Engineer: The target is acylphosphatase from Faecalicoccus: MNFFKKLQKQFNSPQRKKLPSFSDGSILRYRIRFEGIVQGVGFRYEVYQIATQLKLTGWVRNEMDGSVLCEVQGTKEKIEYLINHLYQVPRFQIDSVSEKEIPLKNESSFHMAN

The starting minibinder is: DLPVPEDMTADMFIDLAARFFDAGLMSPEEYVMFLRRFTATGDKAFAREFFRLLAKQSGRRARRRMRRILAAVLRRHQ

Modelled complex:
């Protein structure tokens, strides 16, 4: 018997996060690298959760050097909200963030990679 | 069969889950389910039961990897 399937039914509650209103804007894509204490602390999950809620597309993964790399596509306002949110999570220590605008891609969702 | 100590902290459980996910010992769906519940509640009894059941449904080789990873988490957070 798969205990986790039963738990998924019980715990699949609506997300209660309150989001601000966002303005319309051009769709951009950024490659973002986070350095610091960002692995083993739930960082990828938090990126995934907020990006999905904002309807951003892309991916996030751990890198072998201890950094977290992601690509995120959406409006600039939503991407900035995501980054600001990550700074507010106490268990994360973000020592640096580097960003590079890159060409758009055609994706339907945001996902975690390892 | 996975000897999770009684004094595991919230940070240790979060680290353990991330490492299990990275090692392919948890699916993305299981990882999201755990973190959503645990970061919202801090419920350590839930966390202990979750990892107990995850280990119970796993094969001998996977459980050996789980024990090795747990030991690494314990060393990191001492």
């Amino acid at each position: 018997m798969n205990f986790f399937k039963k738990l998924q039914k019980q715990f699949n509650s609506p997300q209660r996060k309150k989001l601000p209103s966002f303005s319309d804007g051009s769709i951009l894509r950024y490659r973002i690298r986070f350095e610091g204490i960002v692995q083993g602390v739930g960082f990828r999950y938090e990126v995934y959760q907020i990006a999905t809620q904002l309807k951003l597309t892309g991916w996030v993964r751990n890198e072998m050097d201890g950094s977290v790399l992601c690509e995120v596509q959406g409006t600039k306002e939503k991407i900035e909200y995501l980054i600001n949110h990550l700074y507010q999570v106490p268990r994360f220590q973000i020592d640096s963030v580097s960003e590079k605008e890159i060409p758009l891609k055609n994706e339907s969702s945001f996902h975690m990679a390892n | 069969d996975l000897p999770v100590p009684e004094d595991m902290t919230a940070d240790m459980f979060i680290d353990l889950a991330a490492r299990f996910f990275d090692a392919g010992l948890m699916s993305p769906e299981e990882y999201v389910m755990f973190l959503r519940r645990f970061t919202a509640t801090g419920d350590k009894a839930f966390a202990r039961e979750f990892f107990r059941l995850l280990a119970k449904q796993s094969g001998r080789r996977a459980r050996r990897r789980m024990r090795r990873i747990l030991a690494a988490v314990l060393r990191r957070h001492q």

Analyst: Every structure and binding outcome here is computed rather than measured.

Engineer: Binder F50, in helix 3, rests against target F4. Would you estimate that F50M strengthens, weakens or preserves binding?

Analyst: Weakens, by this estimate, so the start remains the incumbent. No reliable pose emerges, leaving the cause unclear.

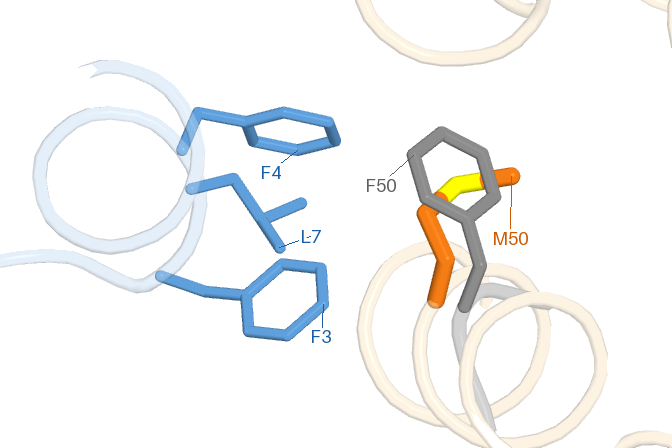
F50M near target F3, F4 and L7, with the old side chain gray, the new one orange and target residues blue. Here and below, any dashes link polar atoms that lie close in one sampled model; only those that persist from model to model count as bonds in the text.

Engineer: Binder D22, in helix 1, forms a salt bridge with target R44 and hydrogen bonds with N62 and N114. How would predicted binding shift with D22E?

Analyst: It would likely weaken, so D22 stays. The binder cannot be placed confidently. Since the charge is unchanged, glutamate's extra length may be the problem.

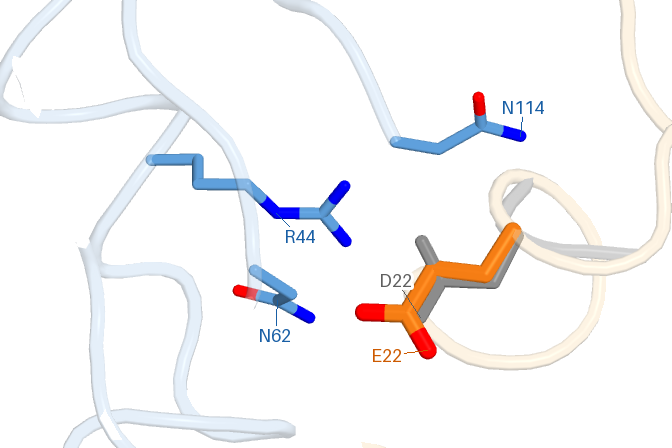
D22E laid onto the incumbent's pose, beside target R44, N62 and N114.

Engineer: In helix 2, binder E30 touches target F4, and binder M33 meets target F4, L7 and Q8. Do E30Q and M33L improve the design?

Analyst: It appears so, and this becomes the incumbent. Q30 only grazes target F4, while L33 meets target L7, Q8 and F11. Binder R36 gains a hydrogen bond to target F11's backbone. The fit along this target helix may be better, but neither substitution is isolated.

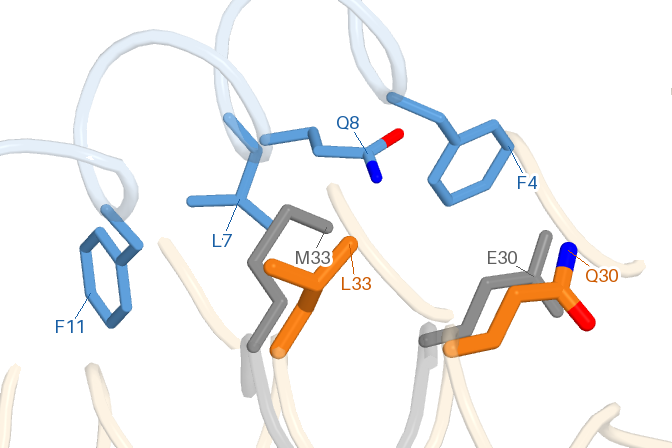
M33L and E30Q with target F4, L7, Q8 and F11.

Engineer: Binder I14, in helix 1, contacts target V41, and binder F50 now meets target F3, F4 and L7. Categorise the predicted effect of I14Y with F50V.

Analyst: Strongly affinity-enhancing in the prediction, so both carry forward. Y14 keeps target V41 and adds packing and a hydrogen bond with R91, while V50 retains target F3 and F4. Reaching a second loop plausibly helps, though the credit belongs to the pair.

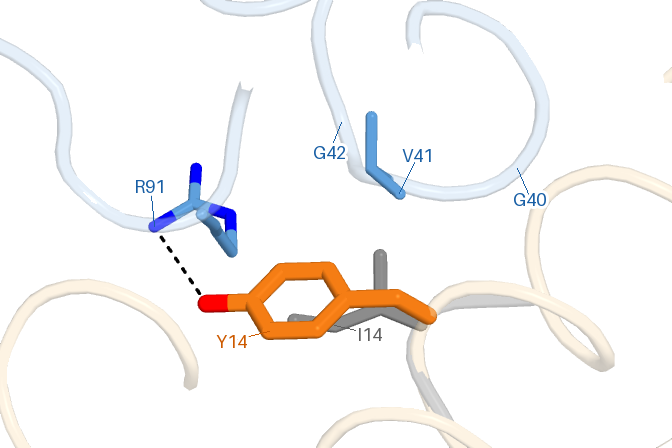
I14Y with target G40, V41, G42 and R91.

Engineer: Binder L33 now touches target Q8, and binder L53, in helix 3, touches target F3. What is your estimate for L33M with L53E?

Analyst: Binding is preserved, by this estimate, and the incumbent stays. M33 meets target L7, Q8 and F11, and E53 still reaches target F3, perhaps through its side-chain carbons.

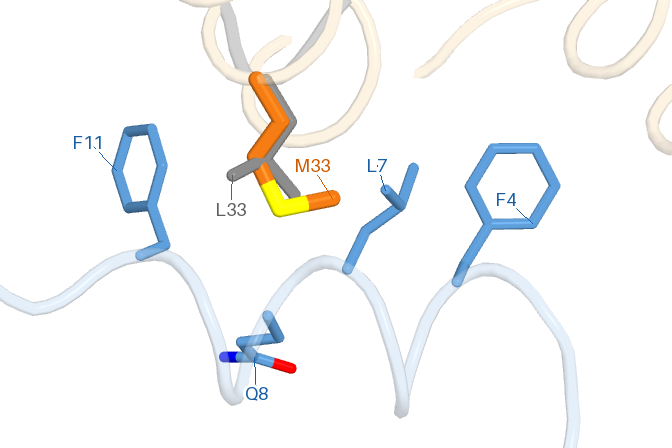
L33M with target F4, L7, Q8 and F11.

Engineer: Binder Y31, in helix 2, lies against target M112, and binder F46, in helix 3, against target L7. How would predicted binding shift with Y31D and F46V?

Analyst: It would likely weaken sharply, so neither is kept. There is no dependable pose. Removing two rings and placing a charge beside methionine could undo hydrophobic packing.

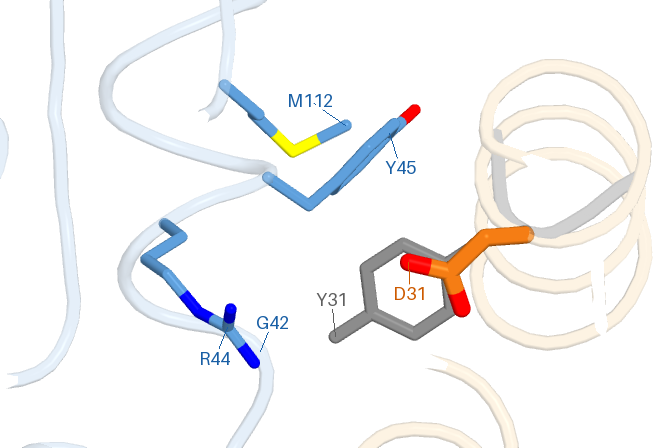
Y31D laid onto the incumbent's pose, near target R44, Y45 and M112.

Engineer: Binder A18, in helix 1, only brushes target G40 and R44. Is the design improved by A18D?

Analyst: It appears so, giving a new incumbent. D18 sits against target G40 and hydrogen-bonds to the backbone of G40, V41 and G42. The loop's amide groups probably form a cradle suited to a small anion.

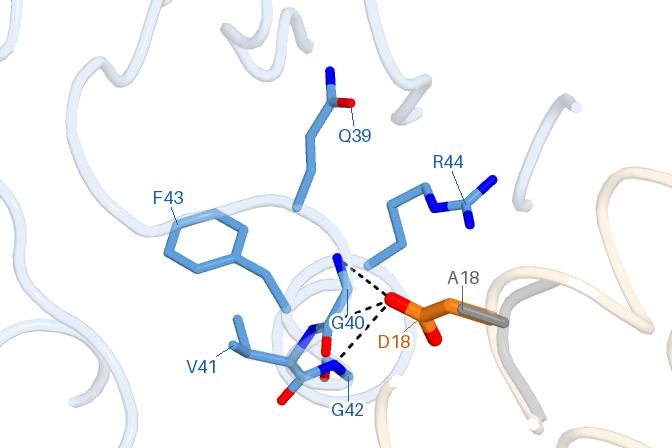
A18D with target residues Q39 through R44.

Engineer: With binder D18 bonded to that loop, how do you categorise D18W?

Analyst: Strongly affinity-reducing, as modelled, so D18 stays. No convincing pose is found. Tryptophan cannot accept those hydrogen bonds and is probably too bulky.

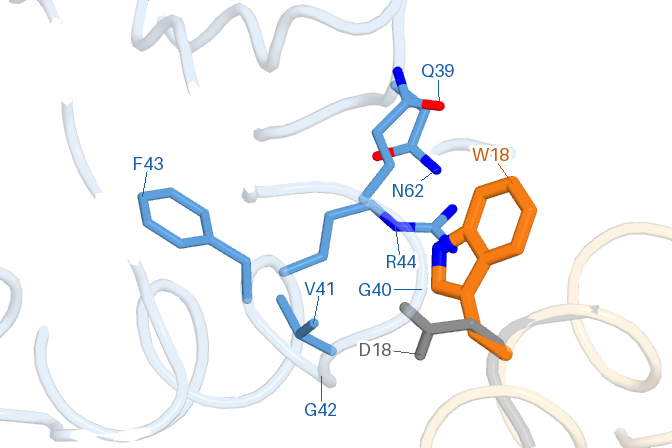
D18W laid onto the incumbent's pose, by target Q39 through R44 and N62.

Engineer: Binder R76, in helix 4, skims target Q39. Would you estimate that R76G strengthens, weakens or preserves binding?

Analyst: Preserves it, by this estimate, leaving the incumbent in place. G76 has no lasting target contact, and binder V50 loses target F4. The arginine seems peripheral.

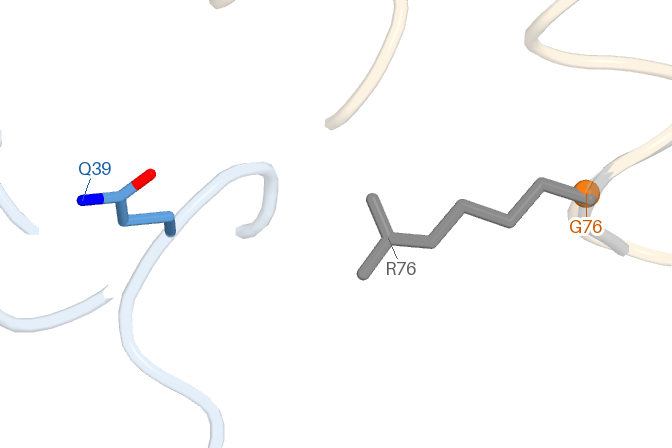
R76G with target Q39.

Engineer: Binder D15, in helix 1, shares a backbone-to-backbone hydrogen bond with target G40. How would predicted binding shift with D15I?

Analyst: It would likely weaken, so D15 remains. I15 merely rests on target G40, binder D18 loses its bonds to target V41 and G42, and binder Y31 leaves target Y45. The branched side chain may disturb how helix 1 sits on the loop.

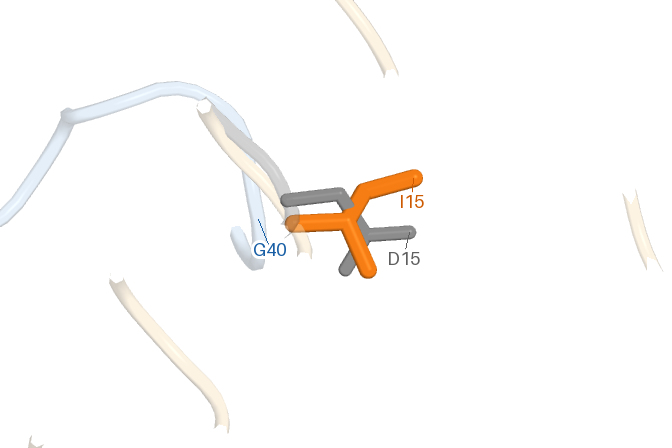
D15I with target G40.

Engineer: Binder V50 contacts target F3 and F4. Does V50M improve the design?

Analyst: It appears not; predicted binding holds, and V50 stays. M50 keeps target F3, while binder F34 picks up target F4, possibly compensating. Methionine fared worse than phenylalanine in the starting design, so its surroundings may matter.

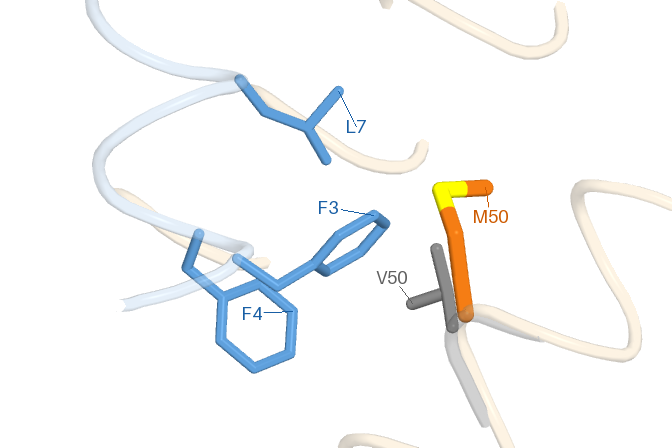
V50M with target F3, F4 and L7.

Engineer: Binder Y31 touches target Y45 and M112. Binder R37, also in helix 2, lies along target L7 and F11 and hydrogen-bonds to Q10. Categorise Y31F with R37F.

Analyst: Affinity-reducing in the prediction, so neither is adopted. F31 loses target Y45, F37 keeps its packing without the bond to target Q10, and binder D18 loses its bonds to target V41 and G42. Binder D18 and D22 gain bonds to target N62, apparently too little to compensate. Either lost polar group could matter.

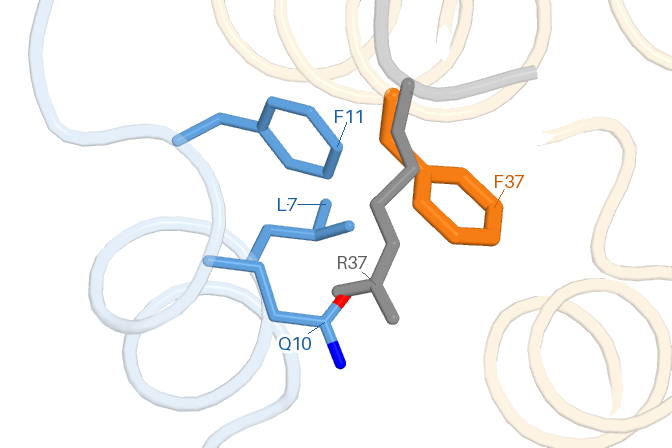
R37F with target L7, Q10 and F11.

Engineer: Binder F21, in helix 1, contacts target R44, M112 and N114, with a backbone hydrogen bond to N114. What is your estimate for F21Y?

Analyst: Binding is preserved, by this estimate, and F21 stays. Y21 keeps those neighbours and bonds to target N114's backbone. The shared ring probably does most of the work.

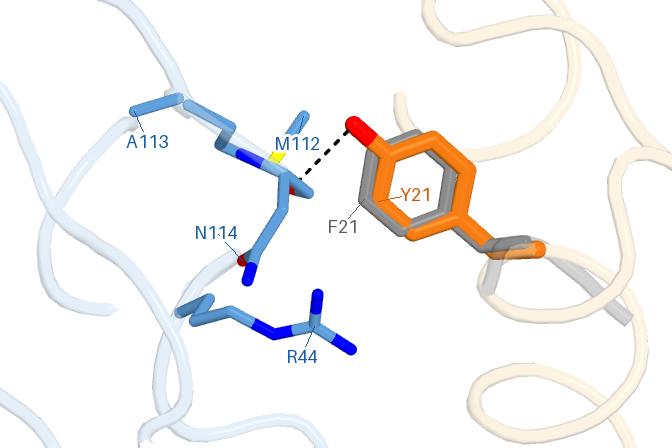
F21Y with target R44, M112, A113 and N114.

Engineer: Binder Y14 sits against target V41 and R91. Binder R36, in helix 2, touches target Y45 and hydrogen-bonds to Q49. How would predicted binding shift with Y14W and R36F?

Analyst: It would likely weaken greatly, so the incumbent holds. W14 keeps both partners, but F36 moves to target F11. Binder D18 loses its bonds to target V41 and G42, and binder Y31 loses target Y45. Either new ring might be displacing the binder.

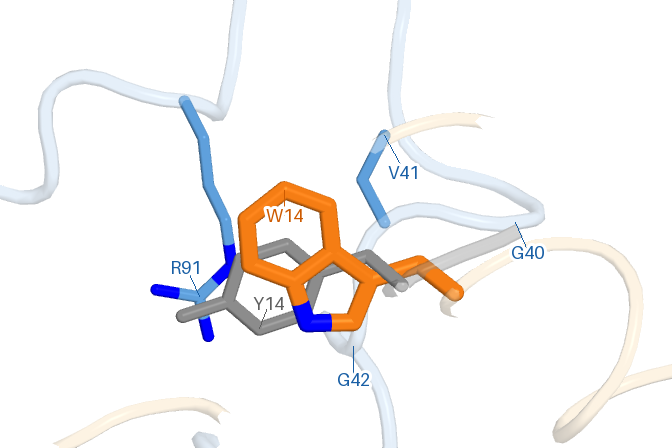
Y14W with target G40, V41, G42 and R91.

Engineer: Binder Y14 has those same partners, and binder L33 meets target L7 and Q8. Is the design improved by Y14I with L33H?

Analyst: It appears not; predicted binding worsens, and both are dropped. I14 still reaches target V41 and R91. H33 turns to target F4, which binder V50 and L54 lose, and binder D15 loses its bond to target G40, though new bonds form elsewhere. The smaller residue at 14 or the more polar one at 33 could be responsible.

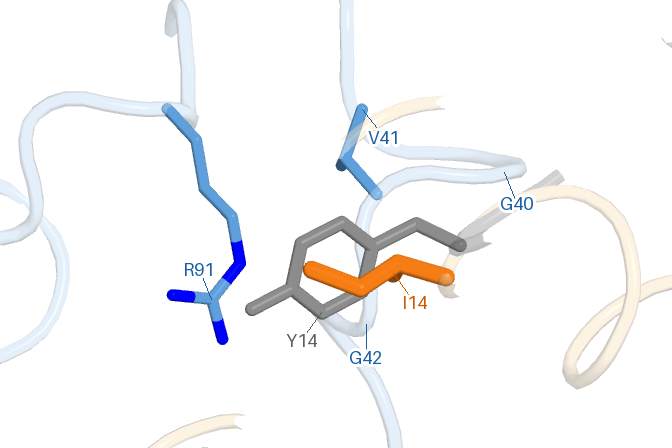
Y14I with target G40, V41, G42 and R91.

Engineer: Binder L53 touches target F3. Categorise L53F.

Analyst: Affinity-neutral, as computed, so L53 remains. F53 covers target F3 and F4, and binder F34 gains target F3, F4 and L7, but binder V50 and L54 lose target F4. Packing seems merely redistributed.

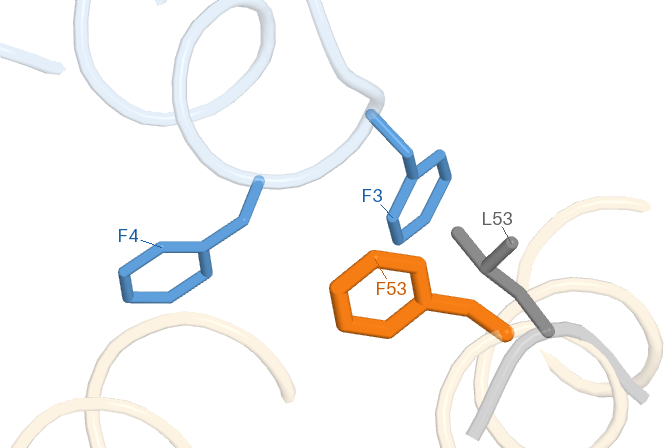
L53F with target F3 and F4.

Engineer: Binder R36 engages target Y45 and Q49, and binder V50 meets target F3 and F4. What is your estimate for R36S with V50M?

Analyst: Binding is preserved, by this estimate, and the incumbent stands. S36 keeps target Y45, and M50 keeps both phenylalanines. The bond to target Q49 looks dispensable.

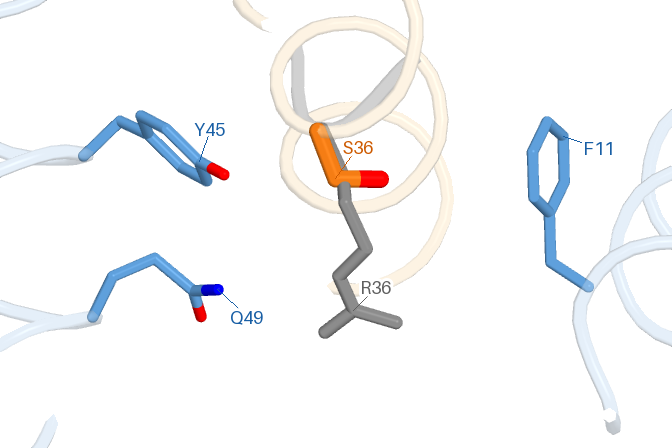
R36S with target F11, Y45 and Q49.

Engineer: Binder D15 bonds through its backbone to target G40, and binder L33 contacts target L7 and Q8. How would predicted binding shift with D15P and L33Q?

Analyst: It would likely weaken, so neither carries forward. P15 touches target G40 without the bond, Q33 moves to target F4, and binder D18 loses its bonds to target V41 and G42. Proline may unsettle the loop contact, as isoleucine seemed to, but glutamine could contribute.

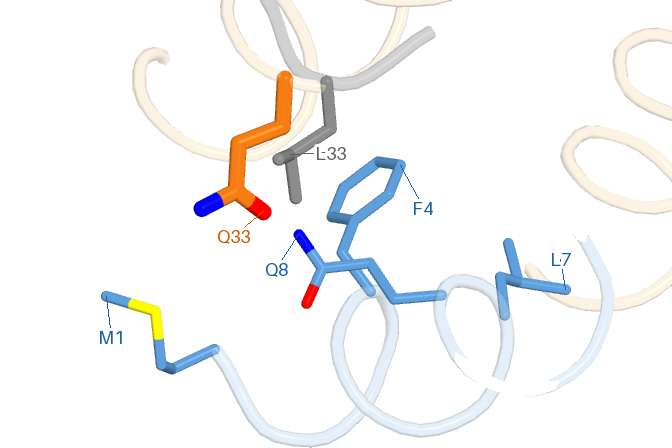
L33Q with target M1, F4, L7 and Q8.

Engineer: Binder D22 pairs with the charge of target R44, and binder V32, in helix 2, leans on target Y48. Do D22S and V32D improve the design?

Analyst: It appears not; predicted binding worsens, and the incumbent stays. S22 hydrogen-bonds to target R44, D32 still meets target Y48, and binder F21 loses target N114. Losing the salt bridge or putting a carboxylate against a ring could each be costly.

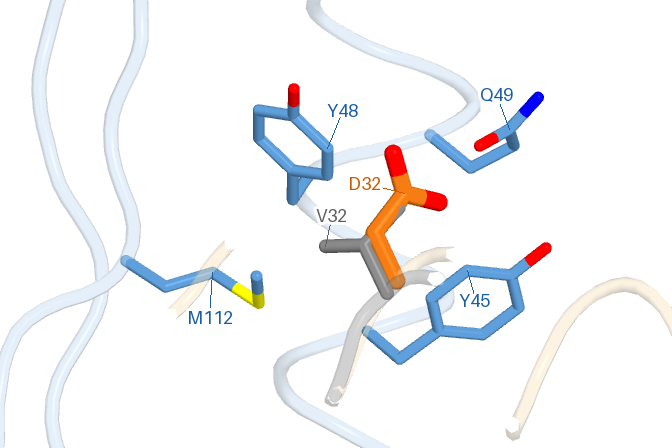
V32D with target Y45, Y48, Q49 and M112.

Engineer: Which design is best overall?

Analyst: The one carrying I14Y, A18D, E30Q, M33L and F50V, which ranks far above the start and has a confidently predicted interface: DLPVPEDMTADMFYDLADRFFDAGLMSPEQYVLFLRRFTATGDKAFAREVFRLLAKQSGRRARRRMRRILAAVLRRHQ

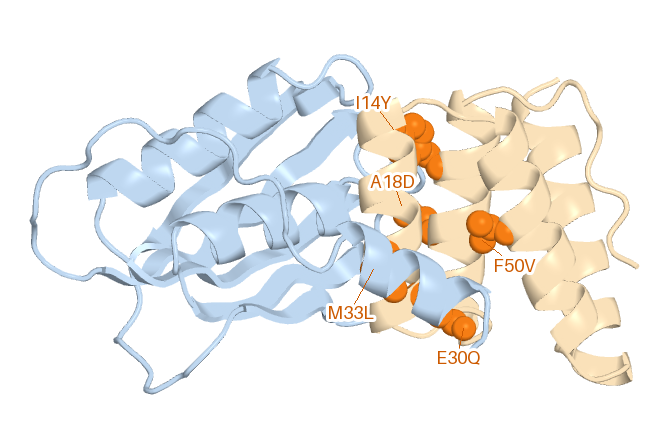
The final complex, with the target pale blue, the binder pale orange and side chains that differ from the start as orange spheres.

Engineer: What does this target want from a binder?

Analyst: On binder helix 1, the predictions favor aspartate at 18 for the backbone of target G40 to G42, with D15 alongside. They also favor tyrosine at 14 against target V41 and R91, an aromatic ring at 21 by target M112, and aspartate at 22 facing target R44.

On helices 2 and 3, they favor largely nonpolar packing: binder Y31, V32 and L35 against target Y45, Y48 and M112, and binder L33, F46, V50 and L54 against target F3, F4 and L7. Binder R37 adds both packing and a hydrogen bond. Several of these preferences rest on paired substitutions or contacts alone. Binder positions 53 and 76 look tolerant, and 36 accepts serine.

The predictions argue against tryptophan at binder position 18, glutamate at 22 and isoleucine at 15. Less certainly, since they were tried in pairs, they disfavor proline at 15, aspartate at 31 or 32, polar residues at 33 and phenylalanine at 36 or 37.